Antibody replacements against a Myxococcia PDZ domain-containing protein

The target is a PDZ domain-containing protein from Myxococcia, and the sequence used here may be a single domain of it. The site consists mostly of strands, with neighbouring loops and a short stretch of helix.

Target sequence: MSPQSRKAAALALGIAFLASCGGAGRGQPAGGIHAKLGYSEGGGLRVVEAPAGGAADLAGIRTNDVIITINGVSVRELDYEEIVERLRGPVGSTVQLEVFRAGEVNTVVVMRQAYSR

Starting antibody Fv: VH: EVQLVESGPALVKPTQTLTLTCSFSGFSLGTGLVGISWIRQPPGKALEWLALILVYKTFEYITYSSSLKTRLTISKDTSKSQVVLTMTNMDPVDTATYYCARMGYDKTRRANYFDLWGRGTLVTVSS VL: QPVLTQPPSASGTPGQRVTISCSGSSSNIGAQAVSWYQQVPGTAPKLLIYGNNQRPSGVPDRFSGSKSATSASLAISGLQSEDEADYYCAAVDENVTNPWVFGGGTKLTVL

Predicted structure:
């Protein structure tokens, strides 16, 4: 899969919605923010959907918000794999996002959730 | 000193494309949430907002007046400290003074406002 | 047509208090902070009030702003001849028609 194909896959939504926890693991499963994301023309990640009750929704993220930074690093400077890696992490850990909405930039802290089957 | 200066043609013929440049100094785009907007005023009439480019770090957000969106393009050139507005298919009704203005943001009050204005440049559209 | 409605004119004598209204809707003034601009004839607009009621440095304290529901008001106490100007309110509109909206302006005459 070429880097450009993985970039297009990042636009295919559900980057943070991985079923990687489907195994019979007893360790701490990988968590995410439960949001469908796509690249924004302005150099961020537009929230296509933040399902009710998911980590992004609980943190106050809304549809059409634009994620500008992940833990202080600009999304424009990250490729697809780096974005996925930074959004994923141990369940219960946090990720800090700067989010653009309606002419404002706000810091949002999201507690990563386990993906259900 | 912090300032904005508009430049461009004083006279444009109908159907031509207008290009206006806003040269800014004494501040940078991107270290905080800062924008540059174009606002025009026909002689003796009210202010009319045209376009905005907001910048935060490497992120850009661009919006246009909905009635003029198909005729407007706003862009920045960070290396020259400039913002450029292009407006296509000019008509005599577009005769106005064109201002660029800086849009600031007060996070505590969640307020956007135009805190710095250029002197404006009169553009007359006439055959 | 401006989305924000202002009276086209207002007047007062030196020393009086004058108010200028700005009527909007739930998508603009009802949801967003209001700013006010003063434009002396022949000059560029100047920020007078932001965040509904905040004065930037250099604006005299006789200028004040307020907001209630979907309306805003600019008050000028101790009116002076130099206050003769056009006054505009502005706000962001959360609807997509025009993201920034200005009032139609109020020409203040000092008699």
């Amino acid at each position: 899969m070429s880097p450009q194909s993985r970039k297009a896959a990042a636009l295919a939504l559900g980057i943070a919605f991985l079923a990687s926890c489907g195994g019979a693991g007893r360790g701490q499963p990988a968590g995410g923010i439960h949001a469908k994301l796509g690249y924004s023309e302005g150099g961020g990640l537009r929230v296509v959907e933040a399902p009710a009750g998911g980590a992004a929704d609980l943190a106050g993220i809304r549809t059409n918000d634009v994620i500008i930074t992940i833990n202080g690093v600009s999304v424009r400077e990250l490729d697809y794999e780096e974005i996925v890696e930074r959004l994923r992490g141990p369940v219960g850990s946090t990720v800090q996002l700067e989010v653009f909405r309606a002419g404002e930039v706000n810091t949002v802290v999201v507690m990563r959730q386990a993906y259900s089957r | 000193e912090v300032q904005l200066v508009e430049s461009g043609p004083a006279l444009v013929k109908p159907t031509q494309t207008l290009t206006l440049t806003c040269s800014f100094s004494g501040f940078s785009l991107g270290t905080g949430l800062v924008g540059i907007s174009w606002i025009r005023q026909p002689p003796g009439k009210a202010l009319e907002w045209l376009a905005l480019i907001l910048v935060y770090k490497t992120f850009e957000y661009i919006t246009y007046s909905s009635s003029l969106k198909t005729r407007l393009t706003i862009s920045k050139d960070t290396s020259k400290s400039q913002v450029v507005l292009t407006m296509t298919n000019m008509d005599p009704v577009d005769t106005a003074t064109y201002y660029c203005a800086r849009m600031g943001y007060d996070k505590t009050r969640r307020a956007n406002y135009f805190d710095l204005w250029g002197r404006g440049t009169l553009v007359t559209v006439s055959s | 047509q401006p989305v924000l409605t202002q009276p086209p004119s207002a007047s007062g004598t030196p020393g009086q208090r004058v108010t200028i209204s700005c009527s909007g809707s739930s998508s603009n003034i009802g949801a967003q902070a209001v700013s006010w601009y003063q434009q002396v004839p022949g000059t560029a607009p100047k920020l007078l009030i932001y965040g509904n009621n905040q004065r930037p440095s250099g604006v005299p304290d006789r200028f004040s702003g307020s907001k209630s529901a979907t309306s805003a008001s600019l008050a000028i106490s101790g009116l002076q001849s130099e206050d003769e100007a056009d006054y505009y309110c502005a706000a962001v509109d959360e609807n997509v028609t025009n993201p920034w909206v200005f009032g139609g302006g109020t020409k203040l005459t000092v008699l």

Every structure and every effect on binding described here is predicted by computation, not measured. Residues are numbered sequentially along each chain, without an antibody numbering scheme.

In the starting model, heavy-chain CDR-H2 covers a hydrophobic patch formed by target Val66, Ile68 and Phe100 and reaches target Glu98. CDR-H1 and CDR-H3 meet the target segment from Gly103 to Val105. Each design is made from and compared with the baseline, the best design so far, which at first is the starting antibody.

1. Q: What do heavy-chain p.Phe59Tyr and p.Tyr61Ala do together in CDR-H2? A: Predicted affinity falls sharply. In the baseline, heavy-chain Phe59 rests against target Gly42, Val66, Ile68 and Phe100, and heavy-chain Tyr61 also touches Phe100. The design has no reliable pose. A hydroxyl added to a hydrophobic patch and the loss of a neighbouring ring could each be costly.

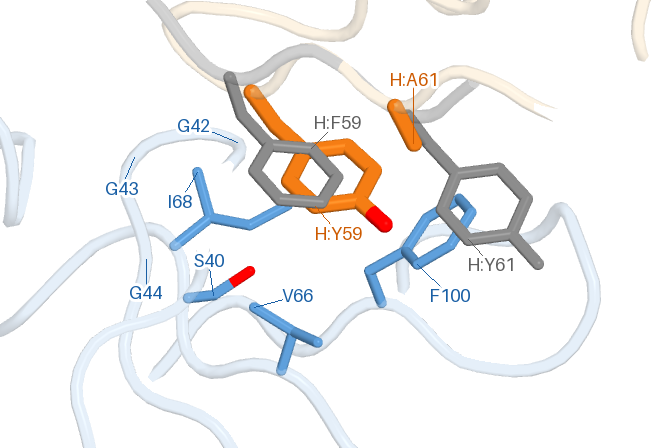
Heavy-chain p.Phe59Tyr and p.Tyr61Ala are overlaid on the baseline pose, with old side chains gray, new ones orange, and target residues including Val66, Ile68 and Phe100 blue. In every panel, a dashed line is a polar contact in that particular model; the text counts only contacts that most of the models share.

2. Q: How does heavy-chain p.Lys57Gly fare? A: It is a poorer predicted binder. The CDR-H2 lysine forms a salt bridge with target Glu98. Glycine cannot supply that charge and may also loosen the loop, although the new complex is too uncertain to show either effect.

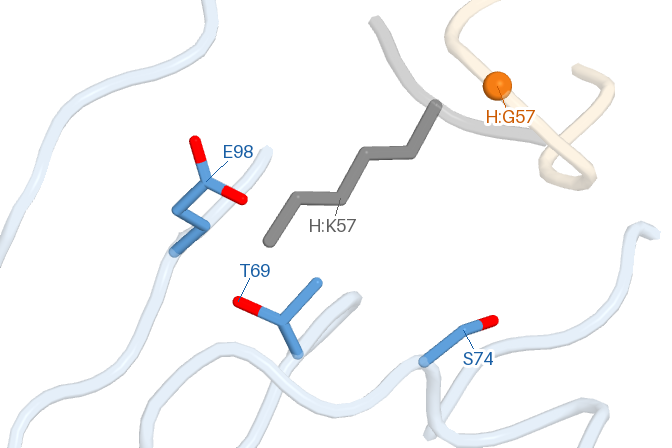
Heavy-chain p.Lys57Gly is shown with target Thr69, Ser74 and Glu98.

3. Q: What about heavy-chain p.Lys57Asn at the same position? A: This replacement is expected to hurt badly, and no dependable pose emerges. Asparagine is polar but shorter than lysine and neutral. Together with the glycine result, this suggests that target Glu98 is best met by a positive charge with enough reach.

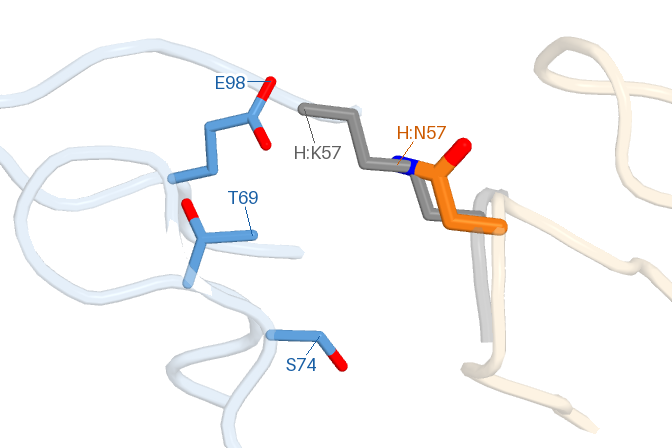
Heavy-chain p.Lys57Asn appears beside target Thr69, Ser74 and Glu98.

4. Q: What follows from heavy-chain p.Leu54Phe in CDR-H2? A: Predicted affinity drops steeply. The leucine lies against target Phe100, whereas the phenylalanine design cannot be placed with confidence. Both side chains are hydrophobic, so size or shape is the likely difficulty.

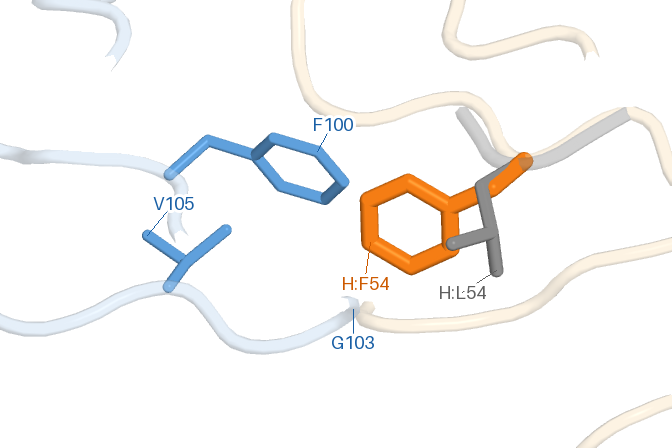
Heavy-chain p.Leu54Phe is superimposed on the baseline pose near target Phe100, Gly103 and Val105.

5. Q: How does heavy-chain p.Tyr56Trp compare with the baseline? A: It is a much poorer predicted binder, with no trustworthy pose. The CDR-H2 tyrosine contacts target Ile68, Glu98 and Val105 and hydrogen bonds to Glu98. Tryptophan remains aromatic, but it is larger and holds its donor elsewhere, so it probably cannot reproduce that combination.

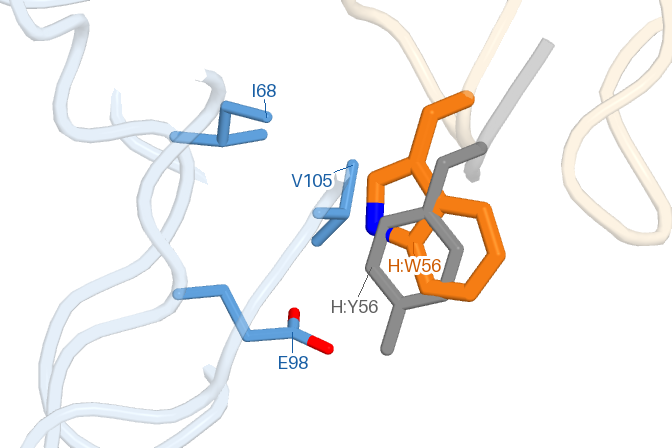
Heavy-chain p.Tyr56Trp is drawn with target Ile68, Glu98 and Val105.

6. Q: What happens with heavy-chain p.Leu33Ile in CDR-H1 and p.Arg110Ser in CDR-H3? A: The pair is expected to hurt greatly. The leucine touches target Glu104 and Val105, while the arginine lies along Glu104 and forms a salt bridge with it. Serine removes the charge, and isoleucine moves a branch closer to the backbone. The new pose is uncertain, and either replacement could be responsible.

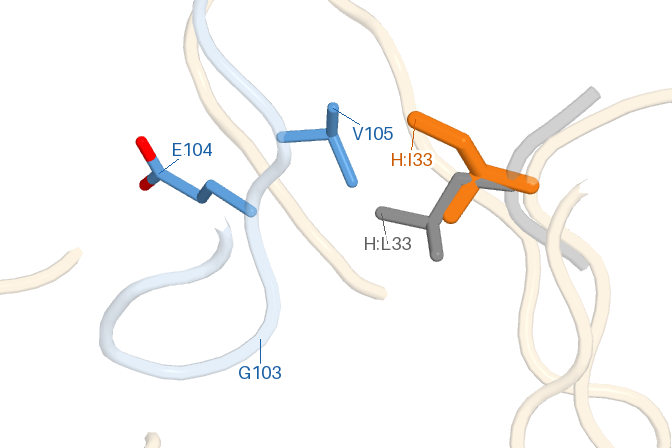
Heavy-chain p.Leu33Ile is shown near target Gly103, Glu104 and Val105.

7. Q: What do heavy-chain p.Thr58Asp in CDR-H2 and p.Thr108Pro in CDR-H3 do? A: Predicted affinity rises, and both enter the baseline. Like the threonine, heavy-chain Asp58 touches target Arg76 and makes a backbone hydrogen bond to it. It adds a hydrogen bond to target Ser74, which may offset sitting near the like charge of target Glu77. Heavy-chain position 108 has no lasting target contact before or after, though proline could stiffen its loop, so the credit cannot be assigned. Elsewhere, heavy-chain Glu60 gains packing against target Gly42, and heavy-chain Asn112 loses its hydrogen bond to the backbone of target Gly103.

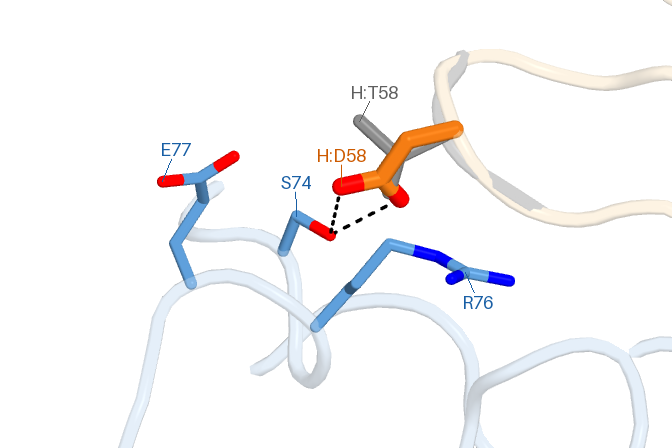
Heavy-chain p.Thr58Asp appears with target Ser74, Arg76 and Glu77.

8. Q: What does heavy-chain p.Phe59Tyr do alone? A: It makes a far poorer predicted binder, without a reliable pose. The baseline phenylalanine nestles among target Gly42, Gly43, Val66, Ile68 and Phe100. The only difference is a hydroxyl, which suggests that this pocket lacks either room or a hydrogen bond partner for it.

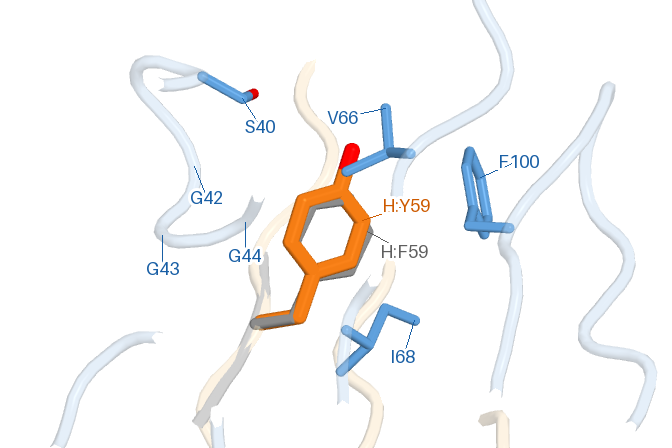
Heavy-chain p.Phe59Tyr is drawn among target residues including Gly42, Gly43, Val66, Ile68 and Phe100.

9. Q: How do heavy-chain p.Leu33Gly and p.Arg110Lys fare together? A: Predicted affinity falls a long way, and the antibody's placement is unresolved. Glycine removes the side chain that meets target Glu104 and Val105. Lysine keeps a positive charge for Glu104 but lacks arginine's broad, flat end. Either difference may matter.

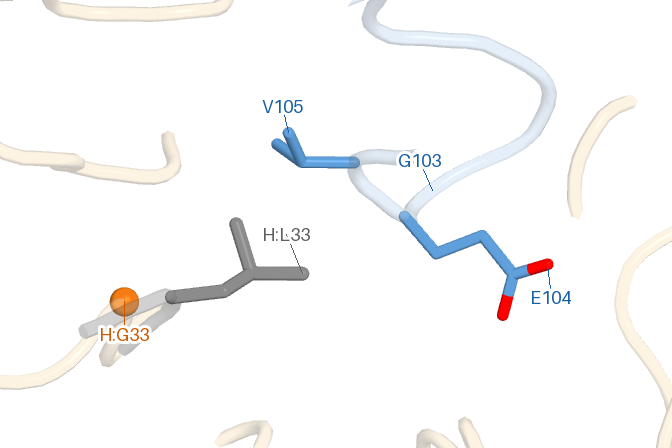
Heavy-chain p.Leu33Gly is shown with target Gly103, Glu104 and Val105.

10. Q: What comes of heavy-chain p.Phe59Leu with p.Arg110Gln? A: These replacements are expected to hurt severely. Leucine may fill the patch around target Val66, Ile68 and Phe100 less completely than the ring does, and neutral glutamine cannot keep the salt bridge to target Glu104. There is no credible pose in which to check either idea.

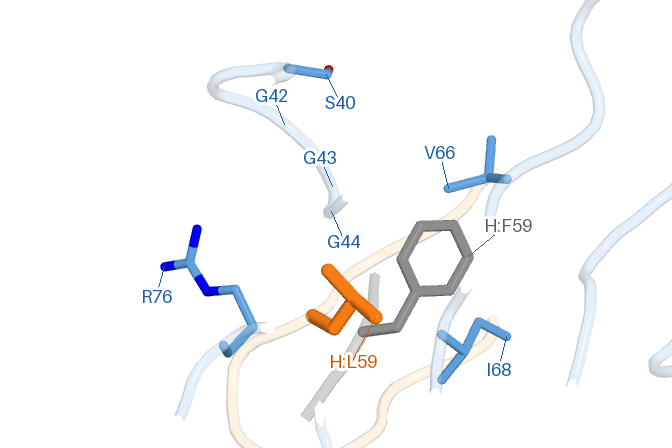
Heavy-chain p.Phe59Leu appears near target residues including Gly42, Val66, Ile68 and Arg76.

11. Q: What is the effect of heavy-chain p.Leu33Phe and p.Tyr61Pro? A: The design is a much poorer predicted binder, and its pose is uncertain. Phenylalanine adds bulk where leucine meets target Glu104 and Val105. Proline removes the ring that touches target Phe100 and may distort CDR-H2. Their effects cannot be separated.

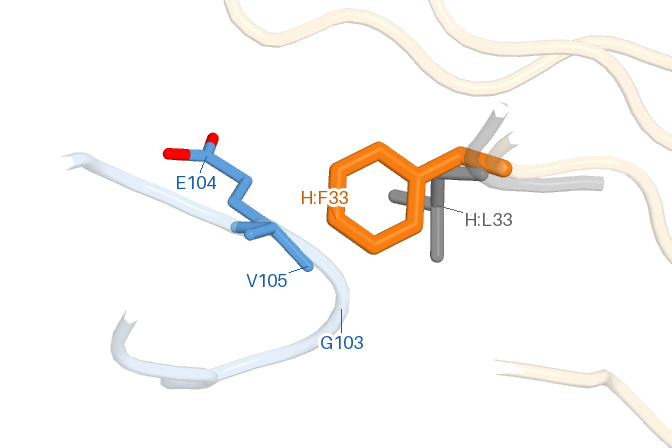
Heavy-chain p.Leu33Phe is overlaid on the baseline pose beside target Gly103, Glu104 and Val105.

12. Q: What follows from light-chain p.Gln32Lys in CDR-L1? A: Predicted affinity rises sharply, and the replacement joins the baseline. The glutamine has no persistent contact with the target. Lysine forms a salt bridge with target Glu104 and a hydrogen bond to the backbone of target Ala102, so a long, positive donor appears to suit this edge of the site. Nearby, heavy-chain Leu54 now touches target Gly103, and heavy-chain Asn112 regains its hydrogen bond to that residue's backbone.

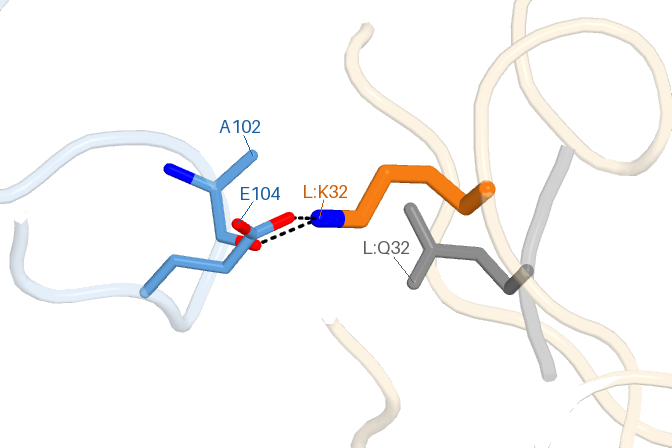
Light-chain p.Gln32Lys is drawn with target Ala102 and Glu104.

13. Q: How do heavy-chain p.Leu54Lys and p.Asp58Asn compare with the baseline? A: Predicted affinity falls heavily, with no dependable pose. Lysine brings a charge to where leucine meets target Phe100 and Gly103, and burying it would probably be costly. Asparagine could still hydrogen bond to target Ser74, but it removes the negative charge near target Arg76 and Glu77. Neither replacement is tested alone.

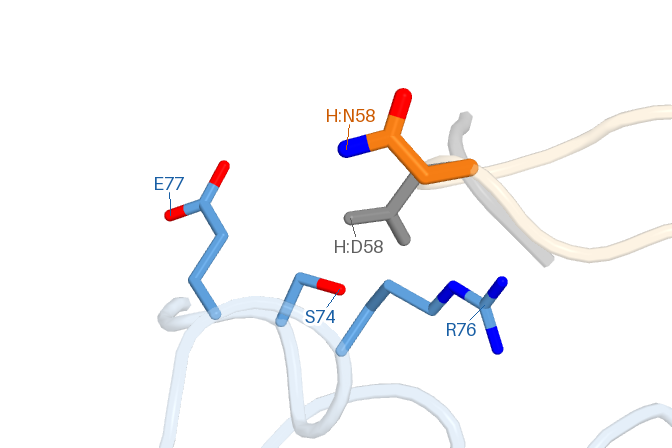
Heavy-chain p.Asp58Asn is shown beside target Ser74, Arg76 and Glu77.

14. Q: What happens with heavy-chain p.Leu33Tyr and p.Asp58Pro? A: The result is a far poorer predicted binder that adopts a different pose. Whereas leucine touches target Glu104 and Val105, tyrosine meets target Ile68, Thr69, Glu98 and Val105, hydrogen bonding to Thr69 and Glu98. Proline still touches target Arg76 but loses aspartate's hydrogen bonds to it and to target Ser74. The new contacts apparently do not make up for the arrangement they displace.

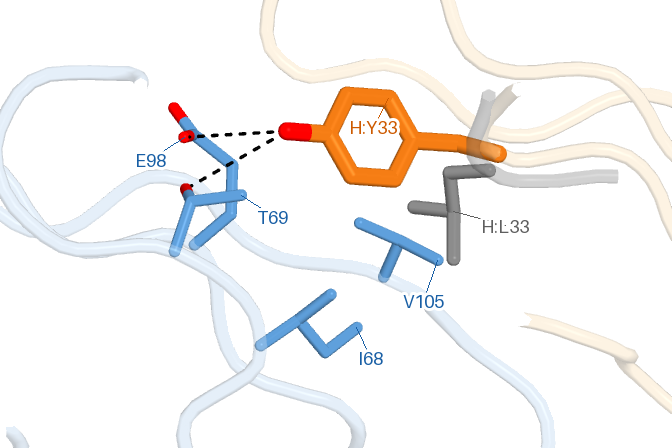
Heavy-chain p.Leu33Tyr appears with target Thr69, Ile68, Glu98 and Val105, with the baseline antibody laid onto the new pose.

15. Q: What does heavy-chain p.Leu54Phe do in the current baseline? A: It is again expected to hurt greatly. The leucine contacts target Phe100 and Gly103, while the ring meets target Ile68, Phe100 and Val105 in a shifted pose. Heavy-chain Leu52 gains contact with target Phe100 and Gly103, and heavy-chain Tyr56 with target Thr69. However, that tyrosine loses its hydrogen bond to target Glu98, and heavy-chain Leu33 leaves target Glu104 and Val105. The extra bulk seems to push its neighbours out of register.

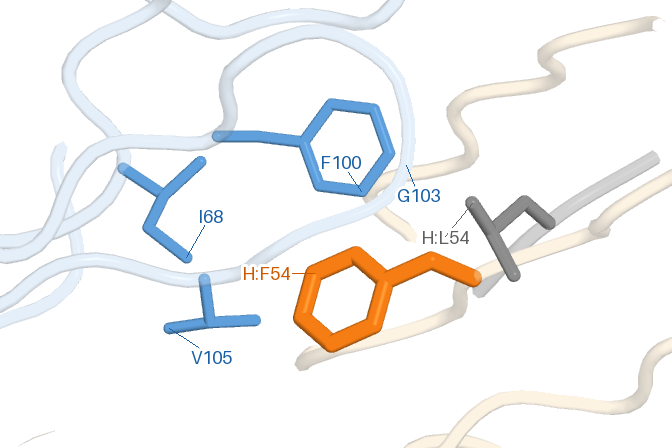
Heavy-chain p.Leu54Phe is drawn with target Ile68, Phe100, Gly103 and Val105.

16. Q: How do light-chain p.Lys32Arg in CDR-L1 and p.Pro99Phe in CDR-L3 fare? A: They give a better predicted binder, which becomes the baseline. Arginine keeps the hydrogen bond to the backbone of target Ala102 and rests against target Glu104, without lysine's salt bridge. The proline has no regular target contact, whereas phenylalanine covers target Ala102 and Gly103. Added packing on this loop is a plausible reason, but neither replacement can be credited alone.

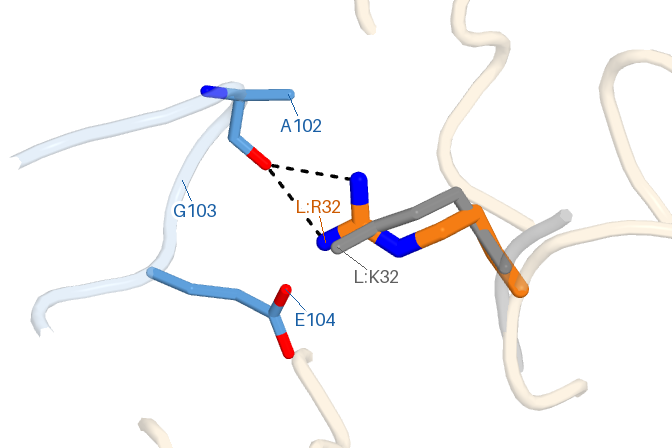
Light-chain p.Lys32Arg is shown near target Ala102, Gly103 and Glu104.

17. Q: What comes of heavy-chain p.Tyr56His in CDR-H2 and p.Tyr105Trp in CDR-H3? A: Predicted affinity falls. Histidine retains contact with target Ile68 but loses target Val105 and Glu98, including the hydrogen bond. Tryptophan still touches target Glu104 and adds Val105, but gives up a hydrogen bond to Glu104. Heavy-chain Lys57 trades its salt bridge with target Glu98 for a backbone hydrogen bond to target Arg76. Heavy-chain Asp58 shifts its packing from target Arg76 to Ile68 and Thr69, and heavy-chain Leu54 leaves target Gly103. Lost interactions with the target's glutamates may explain the decline.

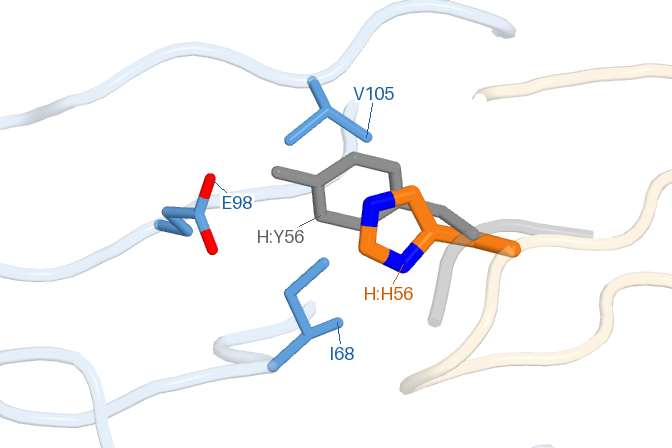
Heavy-chain p.Tyr56His appears beside target Ile68, Glu98 and Val105.

Design 16 is the best overall, a far better predicted binder than the start, with a confidently modelled interface. It carries heavy-chain p.Thr58Asp and p.Thr108Pro, and light-chain p.Gln32Arg and p.Pro99Phe.

Final sequences: VH: EVQLVESGPALVKPTQTLTLTCSFSGFSLGTGLVGISWIRQPPGKALEWLALILVYKDFEYITYSSSLKTRLTISKDTSKSQVVLTMTNMDPVDTATYYCARMGYDKPRRANYFDLWGRGTLVTVSS VL: QPVLTQPPSASGTPGQRVTISCSGSSSNIGARAVSWYQQVPGTAPKLLIYGNNQRPSGVPDRFSGSKSATSASLAISGLQSEDEADYYCAAVDENVTNFWVFGGGTKLTVL

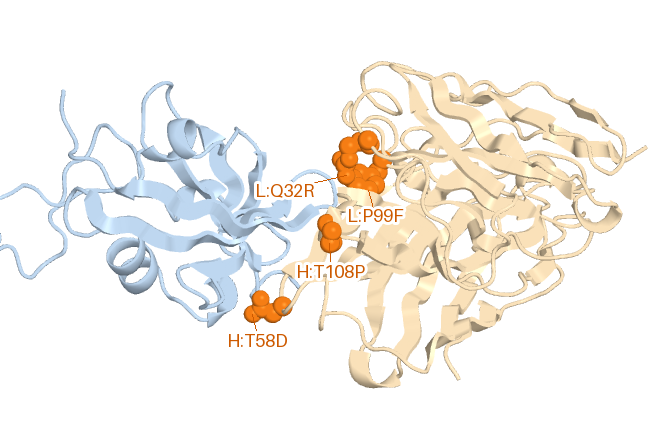
The whole final complex shows the target in pale blue and the antibody in pale orange, with side chains that differ from the start as orange spheres.

Against this target, the predictions favor a closely fitted CDR-H2 over the hydrophobic patch. Heavy-chain Phe59 supplies a ring without a hydroxyl, and heavy-chain Leu54 a medium-sized aliphatic side chain against target Phe100. Target Glu98 is best served by an aromatic hydrogen bond donor, heavy-chain Tyr56, and a long positive side chain, heavy-chain Lys57.

Around target Ala102 to Val105, they favor a long, positive donor at light-chain position 32. Other preferences rest on paired replacements and are less certain: a ring at light-chain position 99, and heavy-chain Leu33, Tyr105 and Arg110 for packing, hydrogen bonding and charge pairing, respectively. The same caution applies elsewhere to heavy-chain Tyr61 on target Phe100, and to heavy-chain Asp58 beside target Ser74, which arrives with heavy-chain Pro108.

The predictions argue against extra bulk at heavy-chain positions 54 and 56, a hydroxyl on the ring at 59, and loss of the charge at 57. They favor keeping that core intact while adding contacts at its edges.